Minibinder design against LptE

The target is the LPS-assembly lipoprotein LptE from Saccharospirillum, possibly a single domain of the full protein. LptE helps place lipopolysaccharide in the bacterial outer membrane.

Target sequence: MRINARIQQAVLVVLFAAALSGCGYQLKGQFRFAEGLSPLVWQANGHQDELYLITRNTFAVYGLELSERPADTLLAIHRVDDTRVELSEAEVLTLEVEWSLINAQGVAVIEHRRTRSETRLSLSPEIDEDEARLERQTFLRQRIALRLLDQLEAISSEALNRAPESP

The site is mostly helical. It takes in a hydrophobic helix at the N-terminus, the loop that follows, a short helical stretch beyond that, and a helix near the C-terminus rich in charged side chains. The binder is an 87-residue minibinder that meets these surfaces with two helices.

Starting binder sequence: HHHHDDDDDDIDDLLMMLQQIQQPLDRMIVSVLQELEAAEEAKEEGGGDDDGDDIDEIIEMLEELLFRLQHAQRFVQELISEAKAAQ

Backbone model:
């Protein structure tokens, strides 16, 4: 199989989409993070490879480095709950993530916060339900990653550098 | 005869091109997600009147765009994996 031919076609499709984004969907370069927040180390209970990759890619758009390599600031993912409620012509899909942010001093700047996203999948006869559900599950993770990013922006330099309260 | 480096050079060029595409693609996905969140917020503030039907069409269009971008991102990631495996 010739990889170059498939890749030339993929490059053209993606370049078309990139041109459309440049015309009307350019990112707002408005997130500013406290100095020292990057890099973050990702630590999750359980197997969360998809959530990790989506979150890392989303954070990278705004210059926030996330990896599994050791770093001073810890993004701890304690629990990820996927739920699905079936209705007669729709499904409600919910993703809830419980997480903490631990600074370099070992202080939980954010402790066991729950961040949630929810979406409705409207079913129609022309849609493959399994594929549409996977797309919505990916969407939920993308939305969680964006909401984590918003909450990380709210953290002040004072909070990020807070020392343990002890005499 | 193929024991020289021509195939590896082609794969290296391909990997570089694919990796250069990933960042703009990620940016487009995040931008569409932000527009979707804004449209959904506007729908809730509008109270679901007749303008809600127009907002629903916009949301559906943005979701379809997101779907296409997700497939393109997956396709690029698969090509990168295949290229790395060929090295």

All structures and binding outcomes here are computed, not measured. Each design is compared with the parent sequence, meaning the best binder so far. Substituted positions always belong to the binder.

Design 1. R27->H/E63->D changes both helices. R27 lies against target L27 and V61, and E63 forms a salt bridge with target R136. The variant is predicted to engage the target less strongly than the parent sequence and is dropped. It has no reliable modeled pose. Both new side chains are shorter and may fall short of their partners, but their effects cannot be separated.

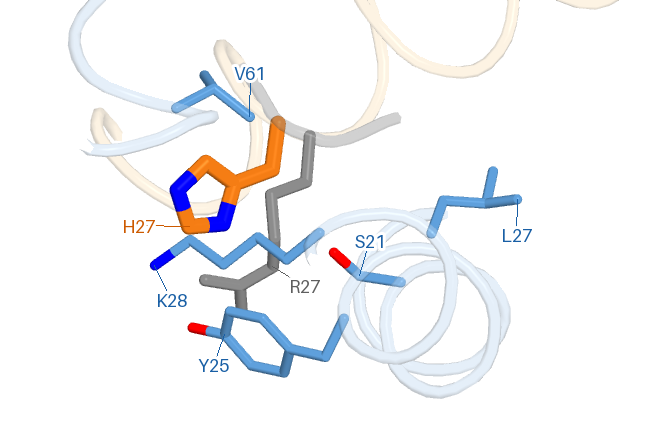
R27->H near target Y25, L27 and V61, with the old side chain gray, the new one orange and target residues blue. Here and below, any dashes link polar atoms that lie close in one sampled model; the text follows the consensus of the predictions, so the two can differ.

Design 2. M28->F/F67->Y replaces a helix 1 methionine touching target A17 and A18 and a helix 2 phenylalanine touching target E135. With these substitutions, the binder is expected to grip worse, so neither is kept. Its placement is uncertain, leaving no contacts to show whether the rigid ring or the added hydroxyl is at fault.

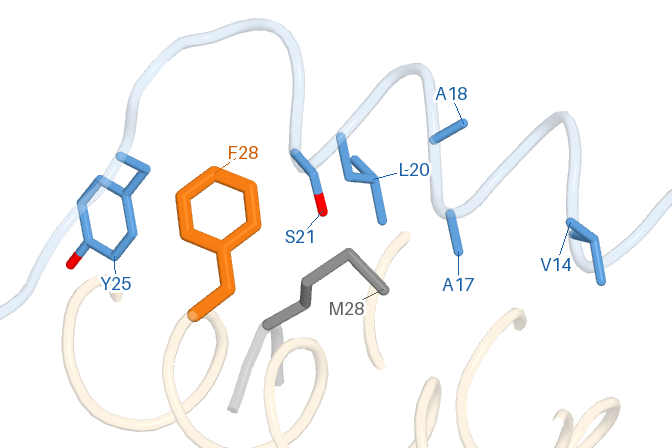
M28->F beside target A17, A18 and Y25.

Design 3. F75->E puts an acid in helix 2 where a ring rests on target A10. On this prediction, the substitution would weaken binding, and it is discarded. No dependable pose emerges. A charge is probably a poor partner for this nonpolar spot, even with target R6 nearby.

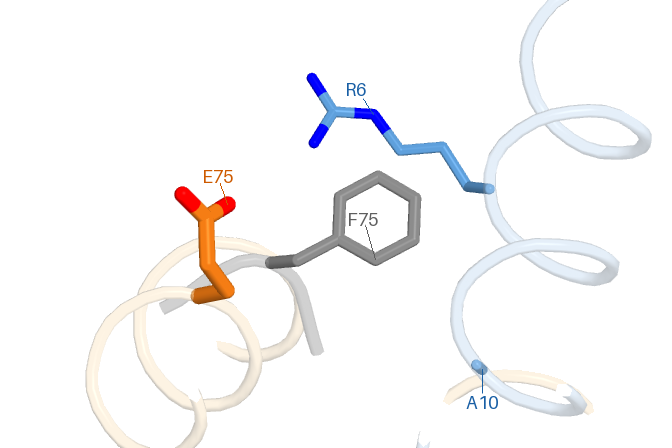
F75->E with target R6 and A10.

Design 4. V30->E/E37->D alters helix 1, where V30 nestles among target L27, T58, V61 and Y62, and E37 pairs with target R147. The variant's modeled binding is weaker than the parent's, and it is set aside. The complex is not placed with confidence. Burying a carboxylate and shortening a salt-bridging side chain are both plausible costs.

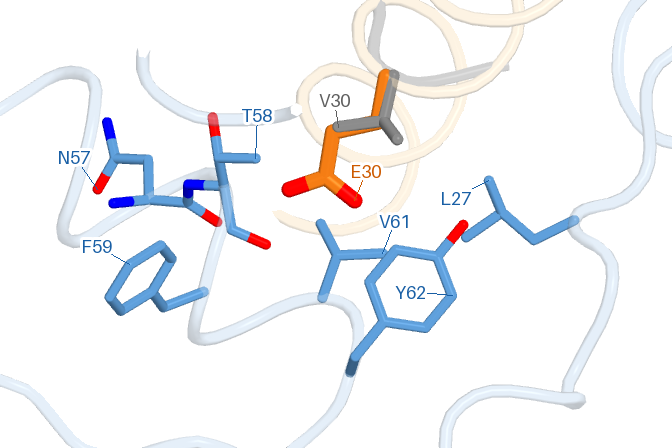
V30->E among target L27, T58, V61 and Y62, with the variant overlaid on the parent's pose.

Design 5. Q34->F/F75->I replaces Q34, which hydrogen-bonds to target Y62 and touches L146, along with the ring over target A10. This binder is predicted to hold the target less well and goes no further. Its pose is unresolved. Phenylalanine cannot make the glutamine's hydrogen bond, although the smaller, branched isoleucine could also contribute.

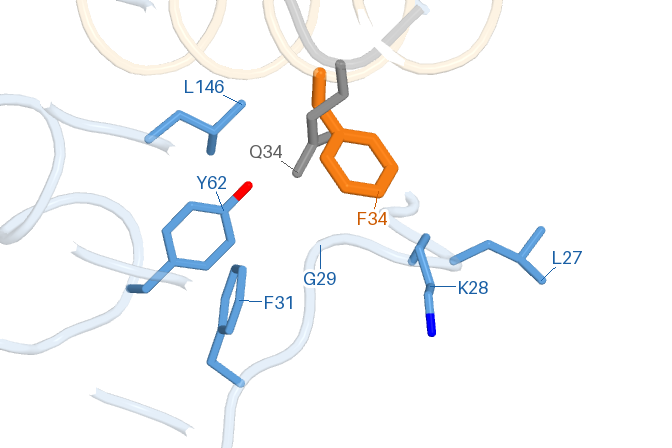
Q34->F near target K28, Y62 and L146.

Design 6. M28->Q changes only the methionine facing target A17 and A18. The prediction is for weaker binding, so M28 stays. There is no trustworthy pose to inspect. Glutamine is similar in length but polar, which suggests that these alanines prefer a nonpolar neighbor.

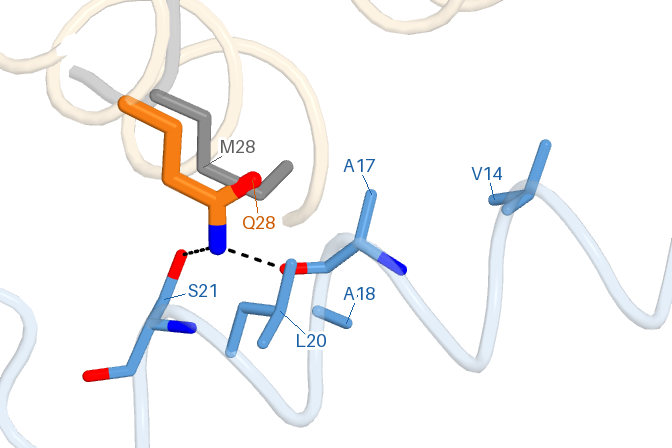
M28->Q facing target V14, A17 and A18.

Design 7. E40->W swaps a helix 1 glutamate, salt-bridged to target R143, for a large aromatic residue. The variant is computed to engage less strongly than the parent and is not retained. It finds no convincing position on the target. Tryptophan can stack against arginine, but that apparently does not replace the charge pair here.

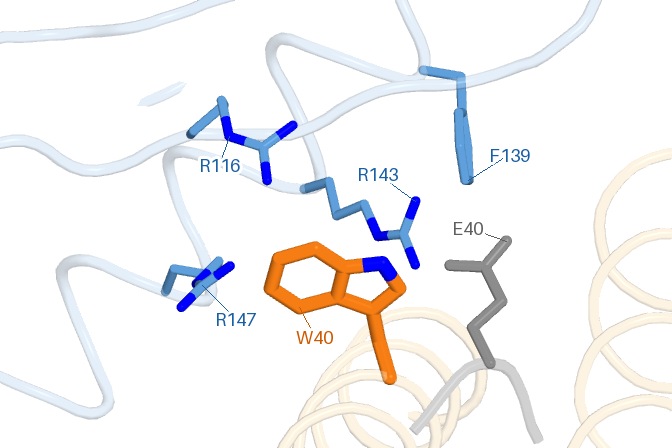
E40->W near target F139, R143 and R147.

Design 8. D10->E/L69->M involves two peripheral residues. D10 has no consistent target partner, and L69 only grazes target A17. With this pair, the modeled grip is worse, and the starting sequence remains the parent. The pose becomes uncertain, which the old contacts do not explain.

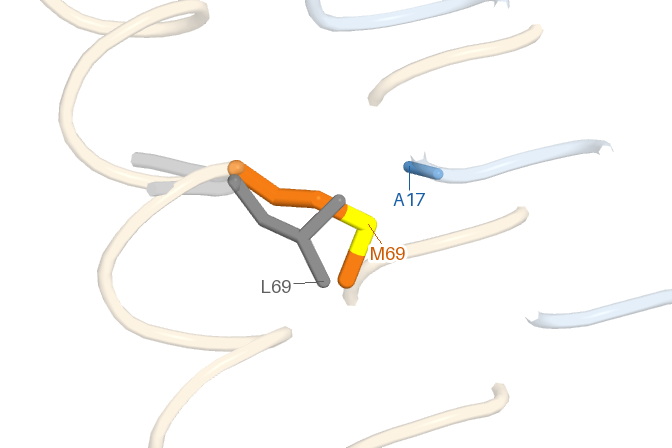
L69->M beside target A17.

Design 9. L14->M/L66->I exchanges one hydrophobic residue in each helix. L14 touches target I3 and I7, and L66 touches target F139. On this prediction, binding would be stronger, and the design becomes the parent sequence. M14 keeps I7, I66 keeps F139, and binder E63 now also meets F139. A better fit between nonpolar surfaces is plausible, but neither substitution can be credited alone.

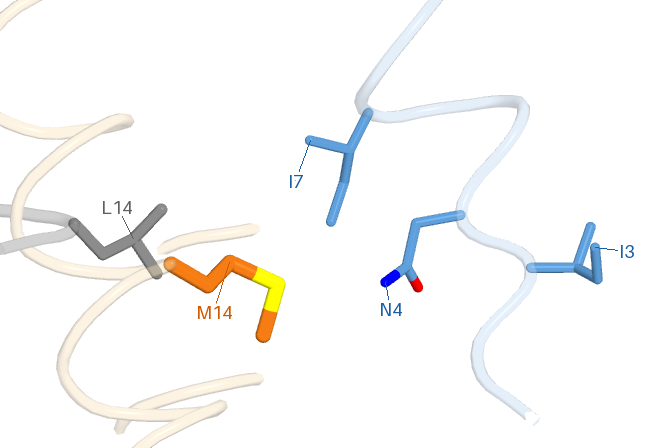
L14->M with target I3, N4 and I7.

Design 10. L65->R places a long, charged side chain at a helix 2 position with no lasting target contact. The variant is predicted to engage more strongly than the parent and is carried forward. R65 lies against target S21 and hydrogen-bonds to its backbone, while binder H71 regains a hydrogen bond to target E135. Binder M28, V30 and F75 lose touch with target A17, Y62 and R6, respectively. Arginine's reach and hydrogen-bond donors probably add an anchor at the end of the target's first helix that outweighs these losses.

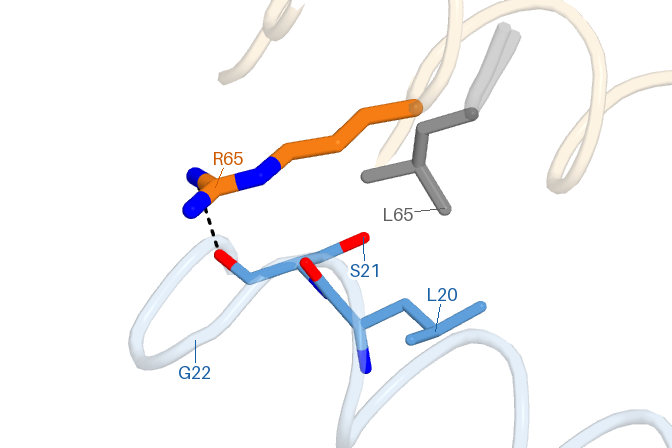
L65->R next to target L20, S21 and G22.

Design 11. E63->W/F67->V replaces the acid paired with target R136 and the ring that, in the current parent, covers target E135, R136 and F139. This binder is expected to grip about the same, so the parent is unchanged. V67 reaches only E135, while W63 spreads across E135, R136 and F139. The tryptophan appears to take over the vacated surface, offsetting the lost ring and salt bridge.

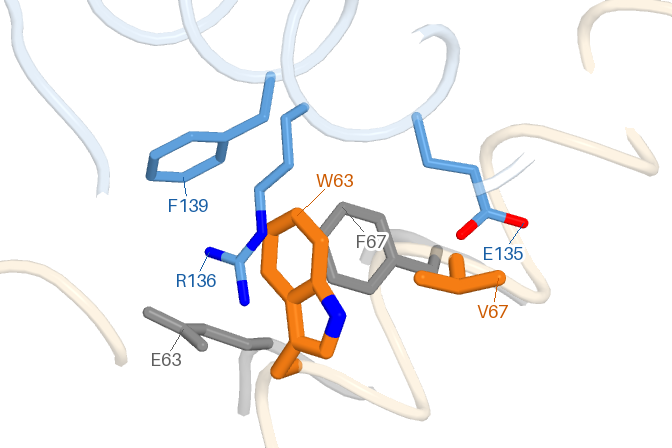
E63->W/F67->V against target E135, R136 and F139.

Design 12. E63->L/F67->V replaces the same R136 partner and neighboring ring, this time with leucine at 63. Predicted binding is far weaker, and the pair is dropped. The binder shifts on the target, with L63 touching only F139 and V67 only E135. Since design 11 differs just at position 63, the comparison favors tryptophan over leucine once F67 is gone, probably because a broad ring can still cover R136.

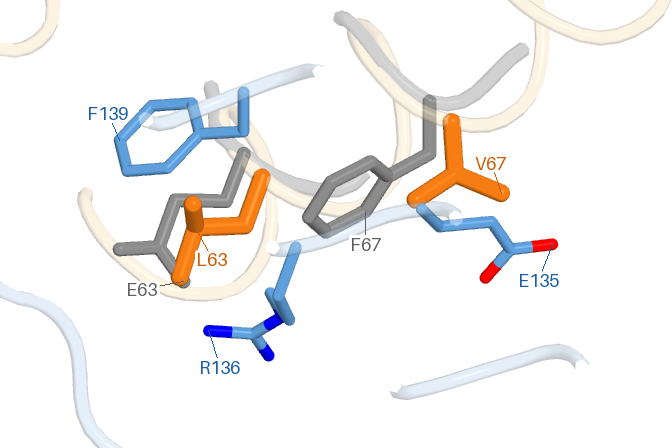
E63->L/F67->V with target E135, R136 and F139.

Design 13. M14->H/S31->L changes helix 1, where M14 contacts target I3 and I7 in the parent and S31 hydrogen-bonds to the backbone of target G24 and Q26. The variant is modeled as engaging less strongly and is not kept. H14 touches N4 instead of the isoleucines, and L31 meets L27 without the hydrogen bonds. Either loss could be responsible, and added contacts from binder V30 to target Y62 and binder L79 to target I7 evidently do not compensate.

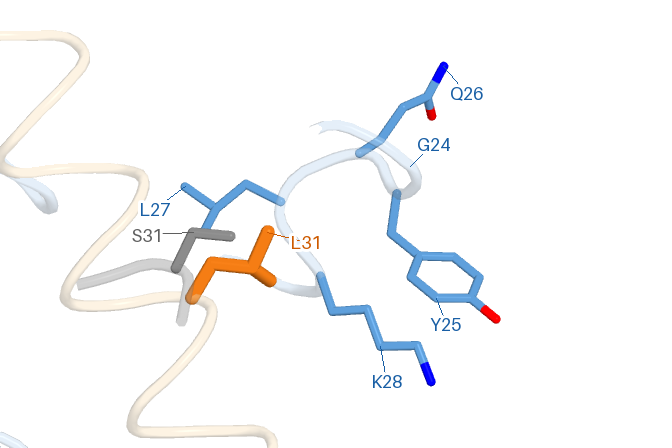
S31->L along the target loop at G24, Q26 and L27.

Design 14. Q34->E/I66->F alters a glutamine that hydrogen-bonds to target Y62 and the K28 backbone and touches L146, plus the isoleucine on target F139. With these substitutions, the predicted hold is poorer, and the parent stands. E34 keeps Y62 and L146 but loses the backbone bond, perhaps because a carboxylate cannot donate one. F66 touches F139 and Q142, though crowding by the larger ring cannot be excluded.

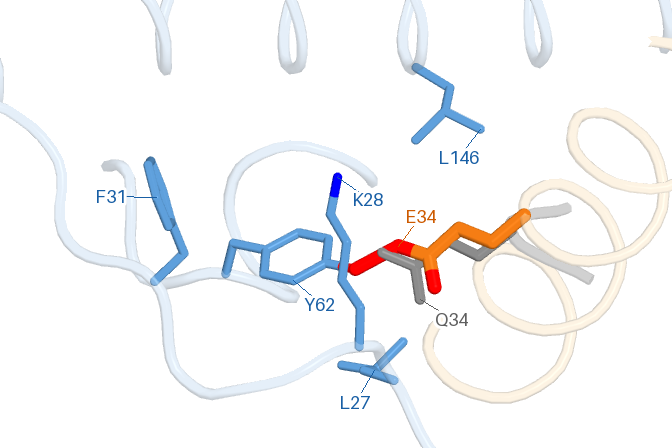
Q34->E among target K28, Y62 and L146.

Design 15. E40->R reverses the charge of the residue paired with target R143. On this prediction, binding would be far weaker, so E40 is retained. The binder no longer has a well-defined pose. Repulsion from target R143 and nearby R147 is the likely cause.

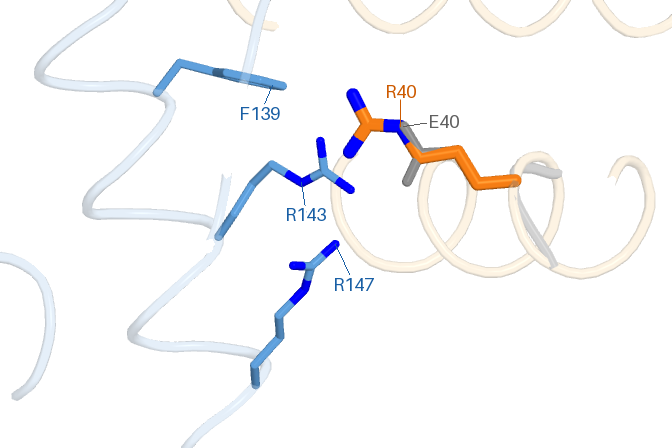
E40->R near target F139, R143 and R147, with the variant overlaid on the parent's pose.

Design 16. E40->N gives the same partner of R143 a shorter, neutral side chain. The variant is expected to engage less strongly than the parent and is discarded. N40 makes no persistent target contact. Together with the tryptophan and arginine results, this points to a need for negative charge here.

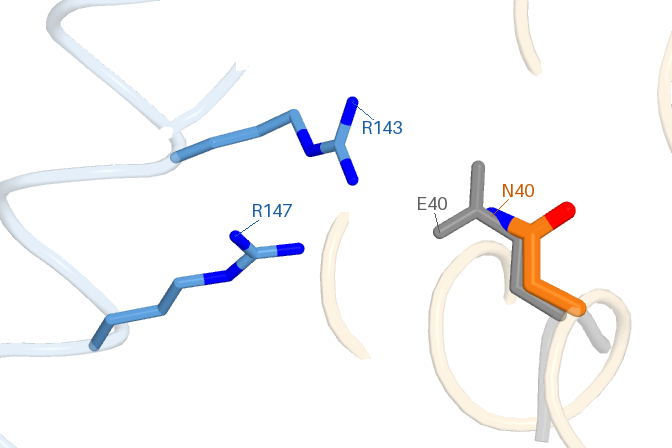
E40->N with target R143 and R147.

Design 17. L36->F/Q70->N enlarges a helix 1 residue on target F139 and shortens a helix 2 residue that touches target T138 and Q142 and hydrogen-bonds to the latter. With both, the binder is predicted to grip better, and it becomes the parent sequence. F36 contacts R143 as well as F139, while N70 keeps the Q142 hydrogen bond but gives up the packing. The ring's wider coverage may account for the gain, but neither substitution is tested alone.

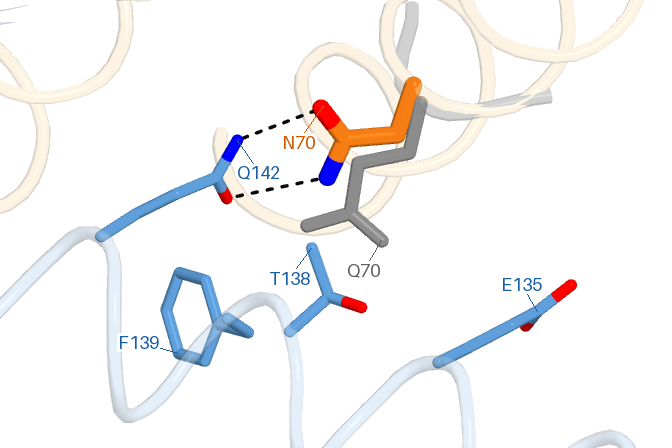
Q70->N near target T138, F139 and Q142.

The best binder overall is design 17, which carries L14->M/L36->F/L65->R/L66->I/Q70->N. Its predicted binding is far stronger than the starting sequence's, and its interface is modeled with confidence.

Final binder sequence: HHHHDDDDDDIDDMLMMLQQIQQPLDRMIVSVLQEFEAAEEAKEEGGGDDDGDDIDEIIEMLEERIFRLNHAQRFVQELISEAKAAQ

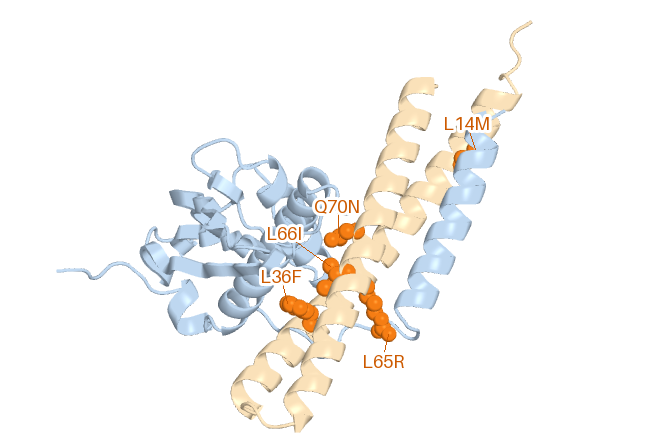
The final complex, with the target pale blue, the binder pale orange and side chains that differ from the start as orange spheres.

Against this target, the predictions favor nonpolar cover over two surfaces. Binder M14, M17, L18, I21, L25, M28, F75 and L79 line the target's N-terminal helix, and L33, F36, I66 and F67 gather around target F139. Between these surfaces, V30 sits among target L27, T58 and V61. A large aromatic side chain seems to be needed near target R136, supplied by F67 or, about equally well, by W63 paired with V67.

The modeled interface also matches target arginines with glutamates: E37 and E40 at R143, E37 at R147, E63 at R136 and E82 at R6. The evidence is clearest for E40. Hydrogen bonds come from binder S31 and R65 to the target backbone, and from Q34, N70 and H71 to target Y62, Q142 and E135. Of these, only R65 is supported by a single substitution.

The predictions argue against a neutral or positive residue at 40, glutamine at 28, an acid at 75, and aliphatic residues at both 63 and 67. Less certainly, since those changes come in pairs, they also disfavor a charge at 30 and replacing the hydrogen-bond donors at 31 and 34.